# Designing a minibinder for a Suppressor of forked domain

The target is a Suppressor of forked domain-containing protein from Hexapoda, possibly a single domain of it. Its largely helical site poses a chemical problem: hydrophobic side chains lie among charged ones, so a binder must cover the former without stranding the latter away from water.

Target sequence: MTEERLHIDWGNDKLYRTQKLVEKNPYDLESWSLLLREAQTKHISEVRALYEHLIGIFPNASRYWRIYIEHEVNMLADEIQKL

Starting minibinder: NNFGELSDSEFAILYALLIFARQKTKDPEIKKEVVNFVRKPLNNPEAFEEKMKEMLKLISKESFLEFLEEMAKESKNPKLKKAFEEAIRELRAQ

All structures here are computed, and every verdict rests on a predicted interface rather than a measured affinity. Each candidate makes replacements in the best binder so far, called the parent sequence.

## 1. Phe11Leu

Phe11, in the binder's first helix, rests against the target's Ser62, Trp65, Arg66 and Ile69. What happens with leucine here?

Predicted affinity decreases sharply. Leucine keeps only the Trp65 and Ile69 contacts, suggesting that a broad ring is needed to span this patch. The starting design remains the parent.

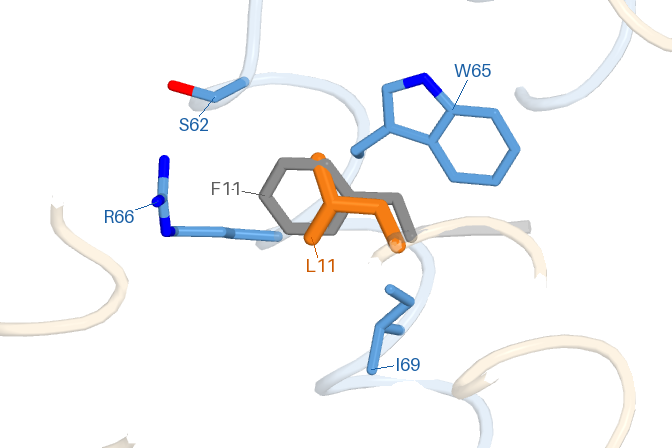
Phe11Leu beside target Ser62, Trp65, Arg66 and Ile69, with the old side chain gray, the new one orange and target residues blue. The close-ups each come from a single predicted structure, whose polar contacts are dashed; the text follows the consensus of the predictions, so the two can differ.

## 2. Leu18Ser and Val38Ala

The binder's Leu18, in helix 1, contacts target Glu72 and Val73, and its Val38, in helix 2, also meets Val73. What does shrinking both do?

It brings a large predicted loss. Both new side chains only graze the target, probably leaving Val73 poorly covered, though their separate effects are unknown.

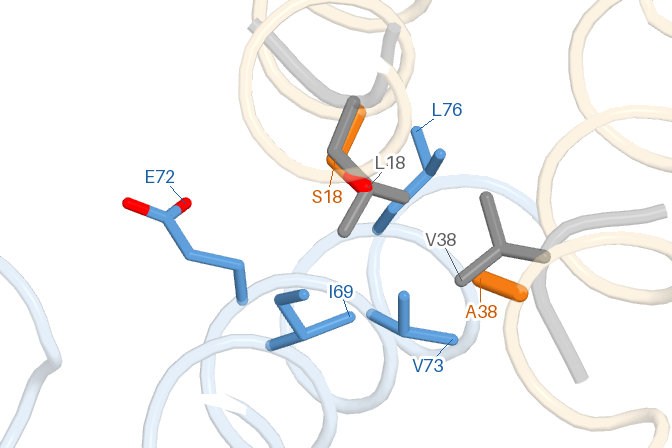
Leu18Ser and Val38Ala with target Ile69, Glu72, Val73 and Leu76.

## 3. Arg22Tyr and Asn77Thr

Binder Arg22, in helix 1, forms salt bridges with target Glu72 and Glu79, near the like charge of Arg48. In a binder loop, Asn77 hydrogen-bonds to the backbone of target Glu52. How do tyrosine and threonine compare?

The calculation strongly disfavors the pair and finds no reliable binding arrangement. Tyrosine cannot form salt bridges, but either replacement could be responsible.

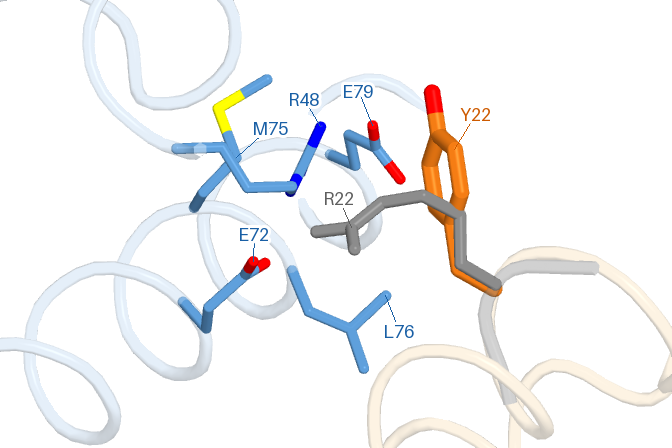
Arg22Tyr laid onto the parent's pose, with target Arg48, Glu72, Met75, Leu76 and Glu79.

## 4. Leu18Gln

How does glutamine fare in place of binder Leu18, against target Glu72 and Val73?

The modelled interaction gets weaker. Both contacts persist, so the likely cost is chemical: a polar amide is a poor neighbor for valine's methyl groups.

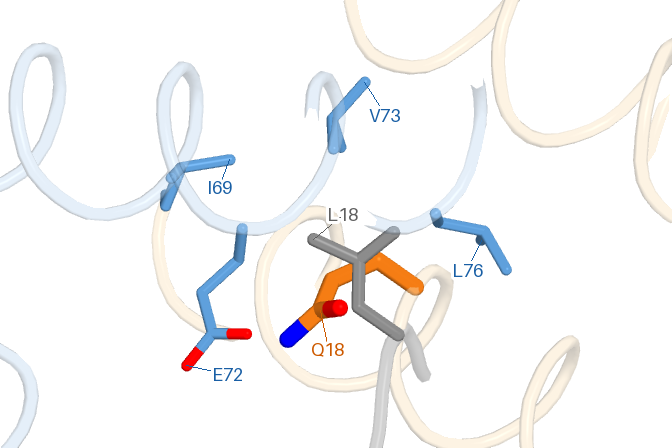
Leu18Gln with target Ile69, Glu72, Val73 and Leu76.

## 5. Phe11Tyr and Leu14Trp

Binder Phe11 covers the patch around target Trp65, while Leu14, a turn along the helix, touches target Ile69. What follows from enlarging both?

Binding is predicted to be severely impaired, and the binder cannot be placed with confidence. Crowding near Ile69 is plausible, but there are no dependable contacts to confirm it.

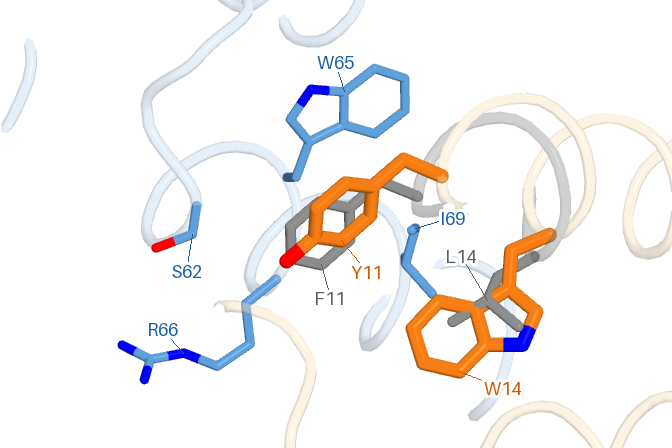
Phe11Tyr and Leu14Trp with target Ser62, Trp65, Arg66 and Ile69.

## 6. Phe11Ile and Arg39Ser

Across from Phe11 and its patch around target Trp65, the binder's second helix carries Arg39, which leans on target Val73 and hydrogen-bonds to Asn74. What do isoleucine and serine do at these positions?

Predicted affinity falls steeply, with no trustworthy model of the complex. Losing the ring may matter, as in candidate 1, but serine also has far less reach than arginine.

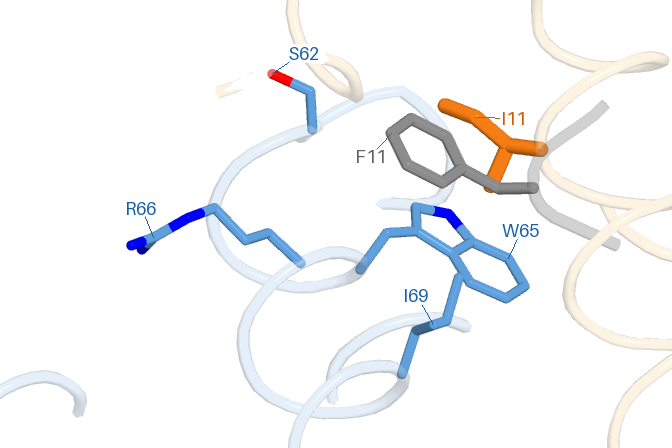
Phe11Ile with target Ser62, Trp65, Arg66 and Ile69.

## 7. Arg22Asn

Binder Arg22 bridges target Glu72 and Glu79. What if it becomes a short, neutral asparagine?

The result is a large predicted loss. Asparagine touches target Leu76, but both salt bridges disappear. Pairing with the two glutamates apparently outweighs any repulsion from target Arg48.

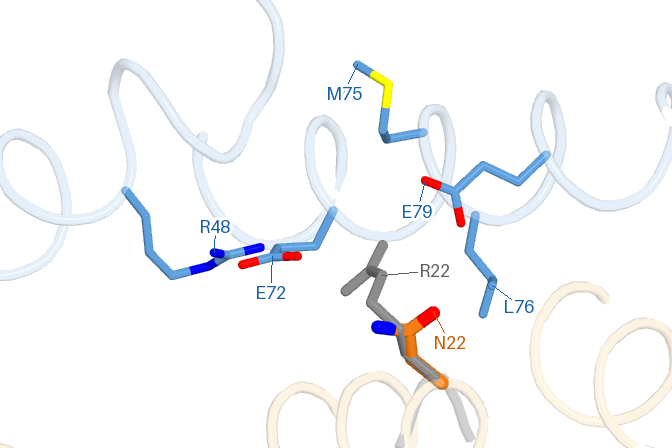
Arg22Asn with target Arg48, Glu72, Met75, Leu76 and Glu79.

## 8. Arg39Val

Binder Arg39 offers its hydrocarbon stem to target Val73 and a hydrogen bond to Asn74. How does a purely hydrophobic valine compare?

It is heavily disfavored by the calculation, which yields no convincing bound structure. Valine, like the serine tried earlier, is short and uncharged, so this position probably needs length and a polar tip.

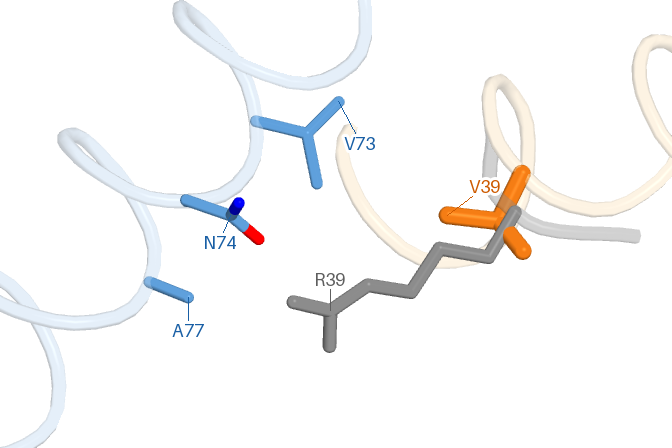
Arg39Val with target Val73, Asn74 and Ala77.

## 9. Ala21Ile and Val35Trp

Ala21 in the binder's first helix just brushes target Leu76, and Val35 in its second sits against target Val73, Leu76 and Ala77. What does extra bulk do here?

The modelled interaction gets much weaker, and the binder's placement becomes uncertain. The space around Leu76 may be overfilled, although neither replacement is tested alone.

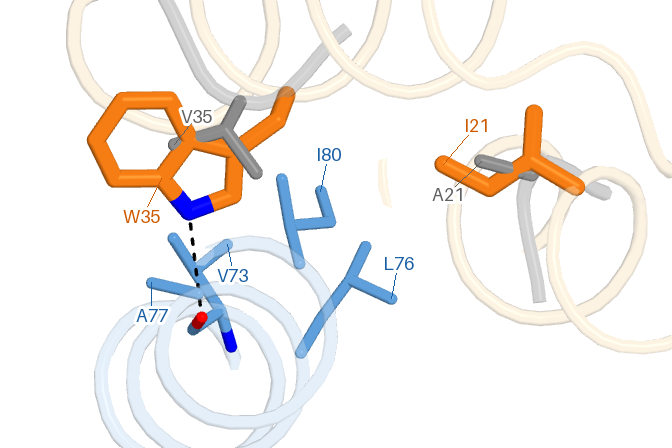
Val35Trp and Ala21Ile with target Val73, Leu76, Ala77 and Ile80.

## 10. Asp8Val

Near the start of helix 1, binder Asp8 makes only glancing contact with target Pro59, Asn60 and Trp65. What is the effect of valine?

Predicted affinity increases. Valine settles against Asn60, and may be easier than a carboxylate to shield from water at this edge. Asp8Val joins the parent sequence.

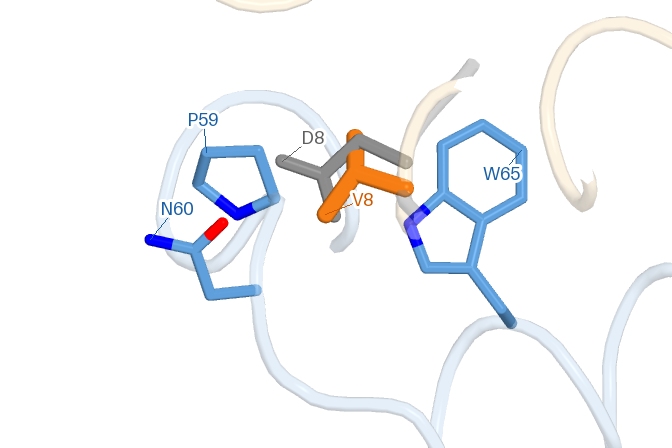
Asp8Val with target Pro59, Asn60 and Trp65.

## 11. Leu18Ile and Pro41Val

Binder Leu18 lies against target Glu72 and Val73, whereas Pro41, in helix 2, has no lasting contact with the target. How do isoleucine and valine fare?

Together they are predicted to improve binding. Isoleucine keeps both contacts and adds target Leu76, extending the hydrophobic cover. Val41 still makes no steady contact, but removing proline could stabilize the helix, so the credit cannot be assigned. Both replacements are carried forward.

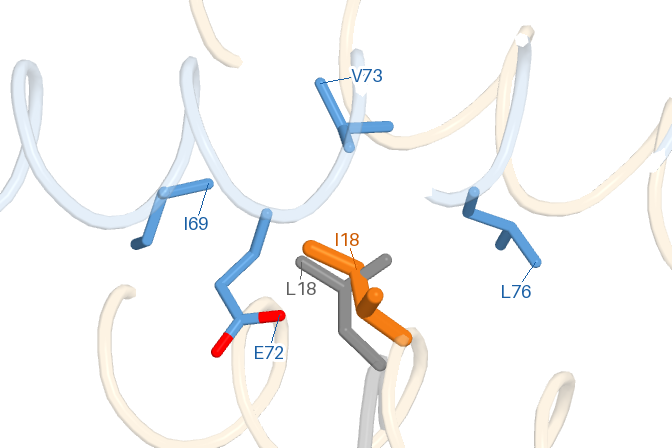
Leu18Ile with target Ile69, Glu72, Val73 and Leu76.

## 12. Val8Asp

Binder Val8 rests on target Asn60. What happens when aspartate returns in this newer parent?

Predicted affinity is essentially unchanged. Aspartate now hydrogen-bonds to target Trp65, perhaps offsetting the lost packing. Valine's earlier advantage thus seems to depend on the surrounding sequence. The parent keeps Val8.

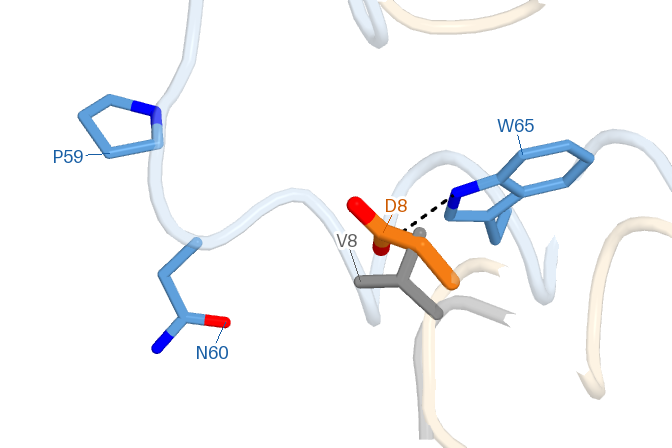
Val8Asp with target Pro59, Asn60 and Trp65.

## 13. Leu80Met

In the binder's fifth helix, Leu80 contacts target Glu52, Ile55 and Trp65. What does unbranched methionine change?

It gives a predicted gain. Methionine keeps Ile55 and Trp65 but leaves Glu52, while the binder's Val8 and Ala83 now also reach Trp65. Its flexibility may let these residues gather more closely around the indole ring. Leu80Met enters the parent sequence.

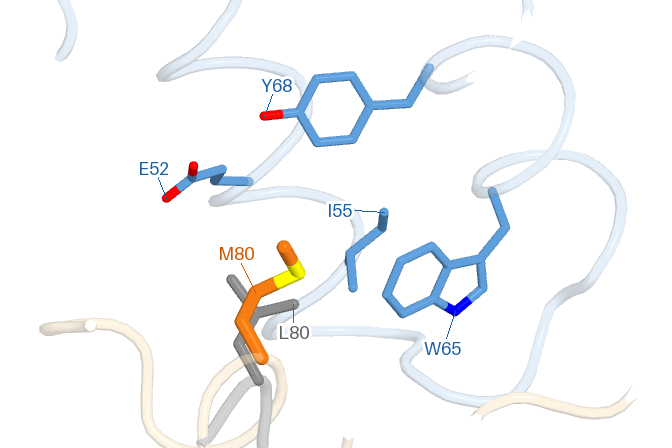
Leu80Met with target Glu52, Ile55, Trp65 and Tyr68.

## 14. Asn77Ala

The binder's loop residue Asn77 hydrogen-bonds to the backbone of target Glu52. How does alanine compare?

This replacement is predicted to impair binding. Alanine only skims target Gly56, and binder Val8 and Ala83 lose contact with target Trp65. The hydrogen bond probably helps position this end of the binder.

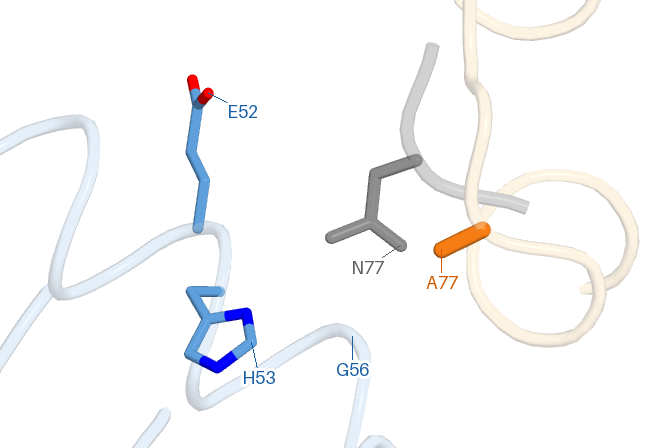
Asn77Ala with target Glu52, His53 and Gly56.

## 15. Tyr15Leu

Tyr15, in the binder's first helix, lies against target Tyr68 and Glu72 and hydrogen-bonds to Tyr68. What happens with leucine?

The modelled interaction holds about level. Leucine touches both residues without the hydrogen bond, suggesting that packing matters more here than the ring or hydroxyl. Tyr15 stays in the parent.

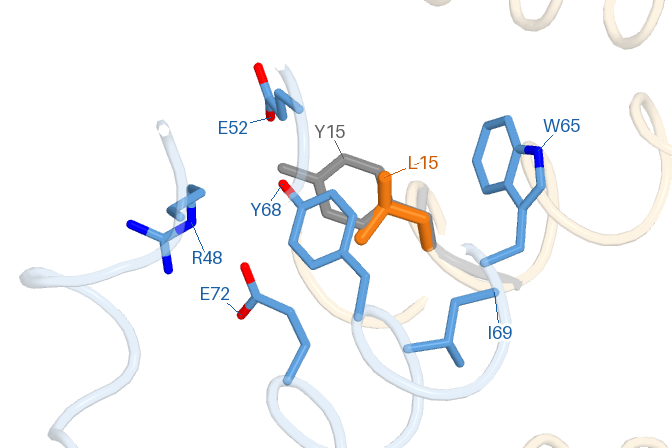
Tyr15Leu with target Arg48, Glu52, Trp65, Tyr68, Ile69 and Glu72.

## 16. Leu14Arg

Binder Leu14 covers target Ile69. What does a long, charged arginine do in its place?

Predicted affinity drops markedly. Arginine hardly meets Ile69, and binder Glu5 loses both its contact with target Ser62 and its salt bridge to Arg66. The new side chain likely suits the hydrophobic surface poorly and disturbs the neighboring charge pair.

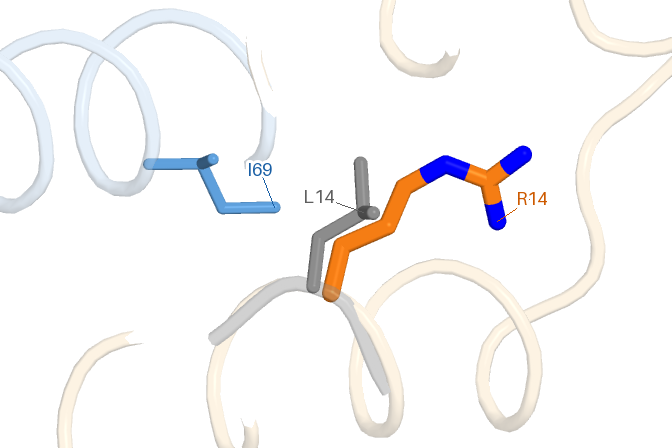
Leu14Arg with target Ile69.

## 17. Asn77Ser and Lys79Arg

Binder Asn77 holds the backbone of target Glu52, and Lys79, in helix 5, lies across target Gly56 and Pro59. How do serine and arginine fare, given their similar chemistry?

The calculation disfavors them. Serine hydrogen-bonds to the backbone of Gly56 instead, and arginine keeps only Pro59. Losing the Glu52 bond would fit candidate 14, though arginine may contribute too.

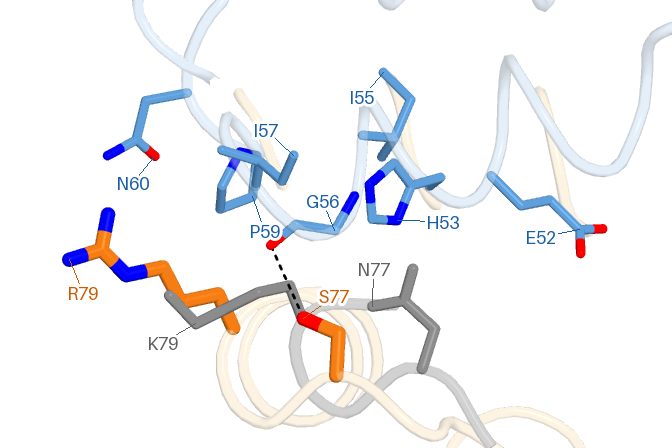
Lys79Arg and Asn77Ser with target Glu52, His53, Ile55, Gly56, Ile57, Pro59 and Asn60.

## 18. Tyr15Phe and Lys79Val

Binder Tyr15 meets target Tyr68 and Glu72, and Lys79 meets target Gly56 and Pro59. What follows when both lose their polar groups?

There is no clear predicted change. Phenylalanine keeps the packing without the hydrogen bond to Tyr68. Valine keeps lysine's contacts and adds target Ile55, which binder Met80 gives up. Nonpolar contact seems sufficient at both positions, and the parent stays as it is.

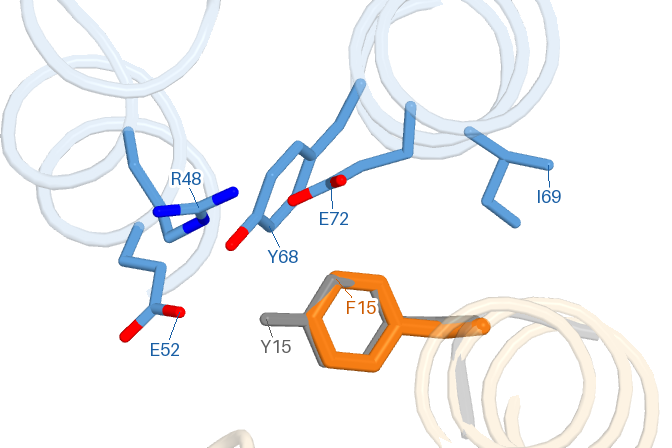
Tyr15Phe with target Arg48, Glu52, Tyr68, Ile69 and Glu72.

## 19. Leu14Trp and Lys79His

Binder Leu14 touches target Ile69, and Lys79 touches target Gly56 and Pro59. What does a ring at each position do?

The pair produces a large predicted loss. These contacts all survive, so they do not explain it. However, the salt bridge from binder Glu5 to target Arg66 breaks, as it does with Leu14Arg. Bulk at position 14 is therefore a suspect, though histidine cannot be excluded.

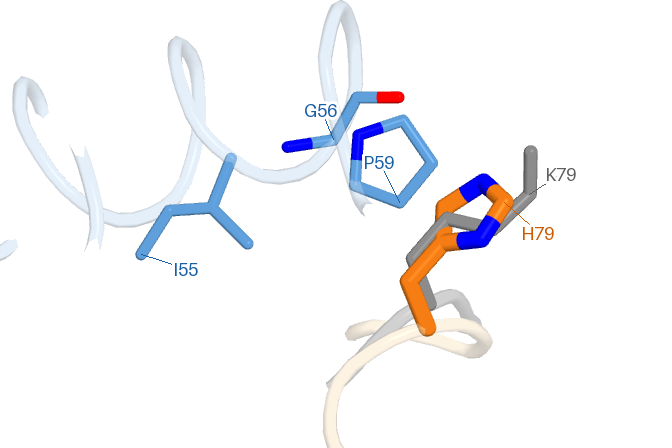
Lys79His with target Ile55, Gly56 and Pro59.

## The resulting design

The best design is candidate 13, carrying Asp8Val, Leu18Ile, Pro41Val and Leu80Met. Its interface is modelled with confidence, and it is predicted to bind much better than the starting design.

Final sequence: NNFGELSVSEFAILYALIIFARQKTKDPEIKKEVVNFVRKVLNNPEAFEEKMKEMLKLISKESFLEFLEEMAKESKNPKMKKAFEEAIRELRAQ

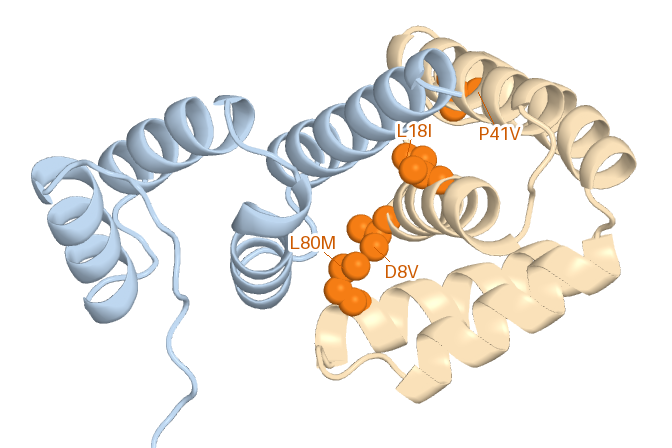
The whole final complex, with the target pale blue, the binder pale orange and side chains that differ from the start shown as orange spheres.

## What this target wants

The predictions favor close hydrophobic cover of the target's Trp65, Ile69, Val73 and Leu76. On the binder, that means phenylalanine at 11, leucine at 14 and a nonpolar residue at 18, where isoleucine succeeds alongside Val41. Methionine is preferred to leucine at 80, against target Ile55 and Trp65. Binder Val35 and Val38 complete the cover, although they are only varied together with other positions.

Around this core, the calculations favor specific polar partners: binder Arg22 for target Glu72 and Glu79, Arg39 for Asn74, and Asn77 for the backbone of Glu52. The salt bridge from binder Glu5 to target Arg66 also looks worth preserving. Binder positions 8 and 15 are more tolerant, as is 79 when valine is paired with Phe15.

The predictions argue against smaller aliphatic residues at binder position 11, polar ones at 18, charge or extra bulk at 14, enlarging 21 and 35 together, and shortening the polar side chains at 22, 39 and 77.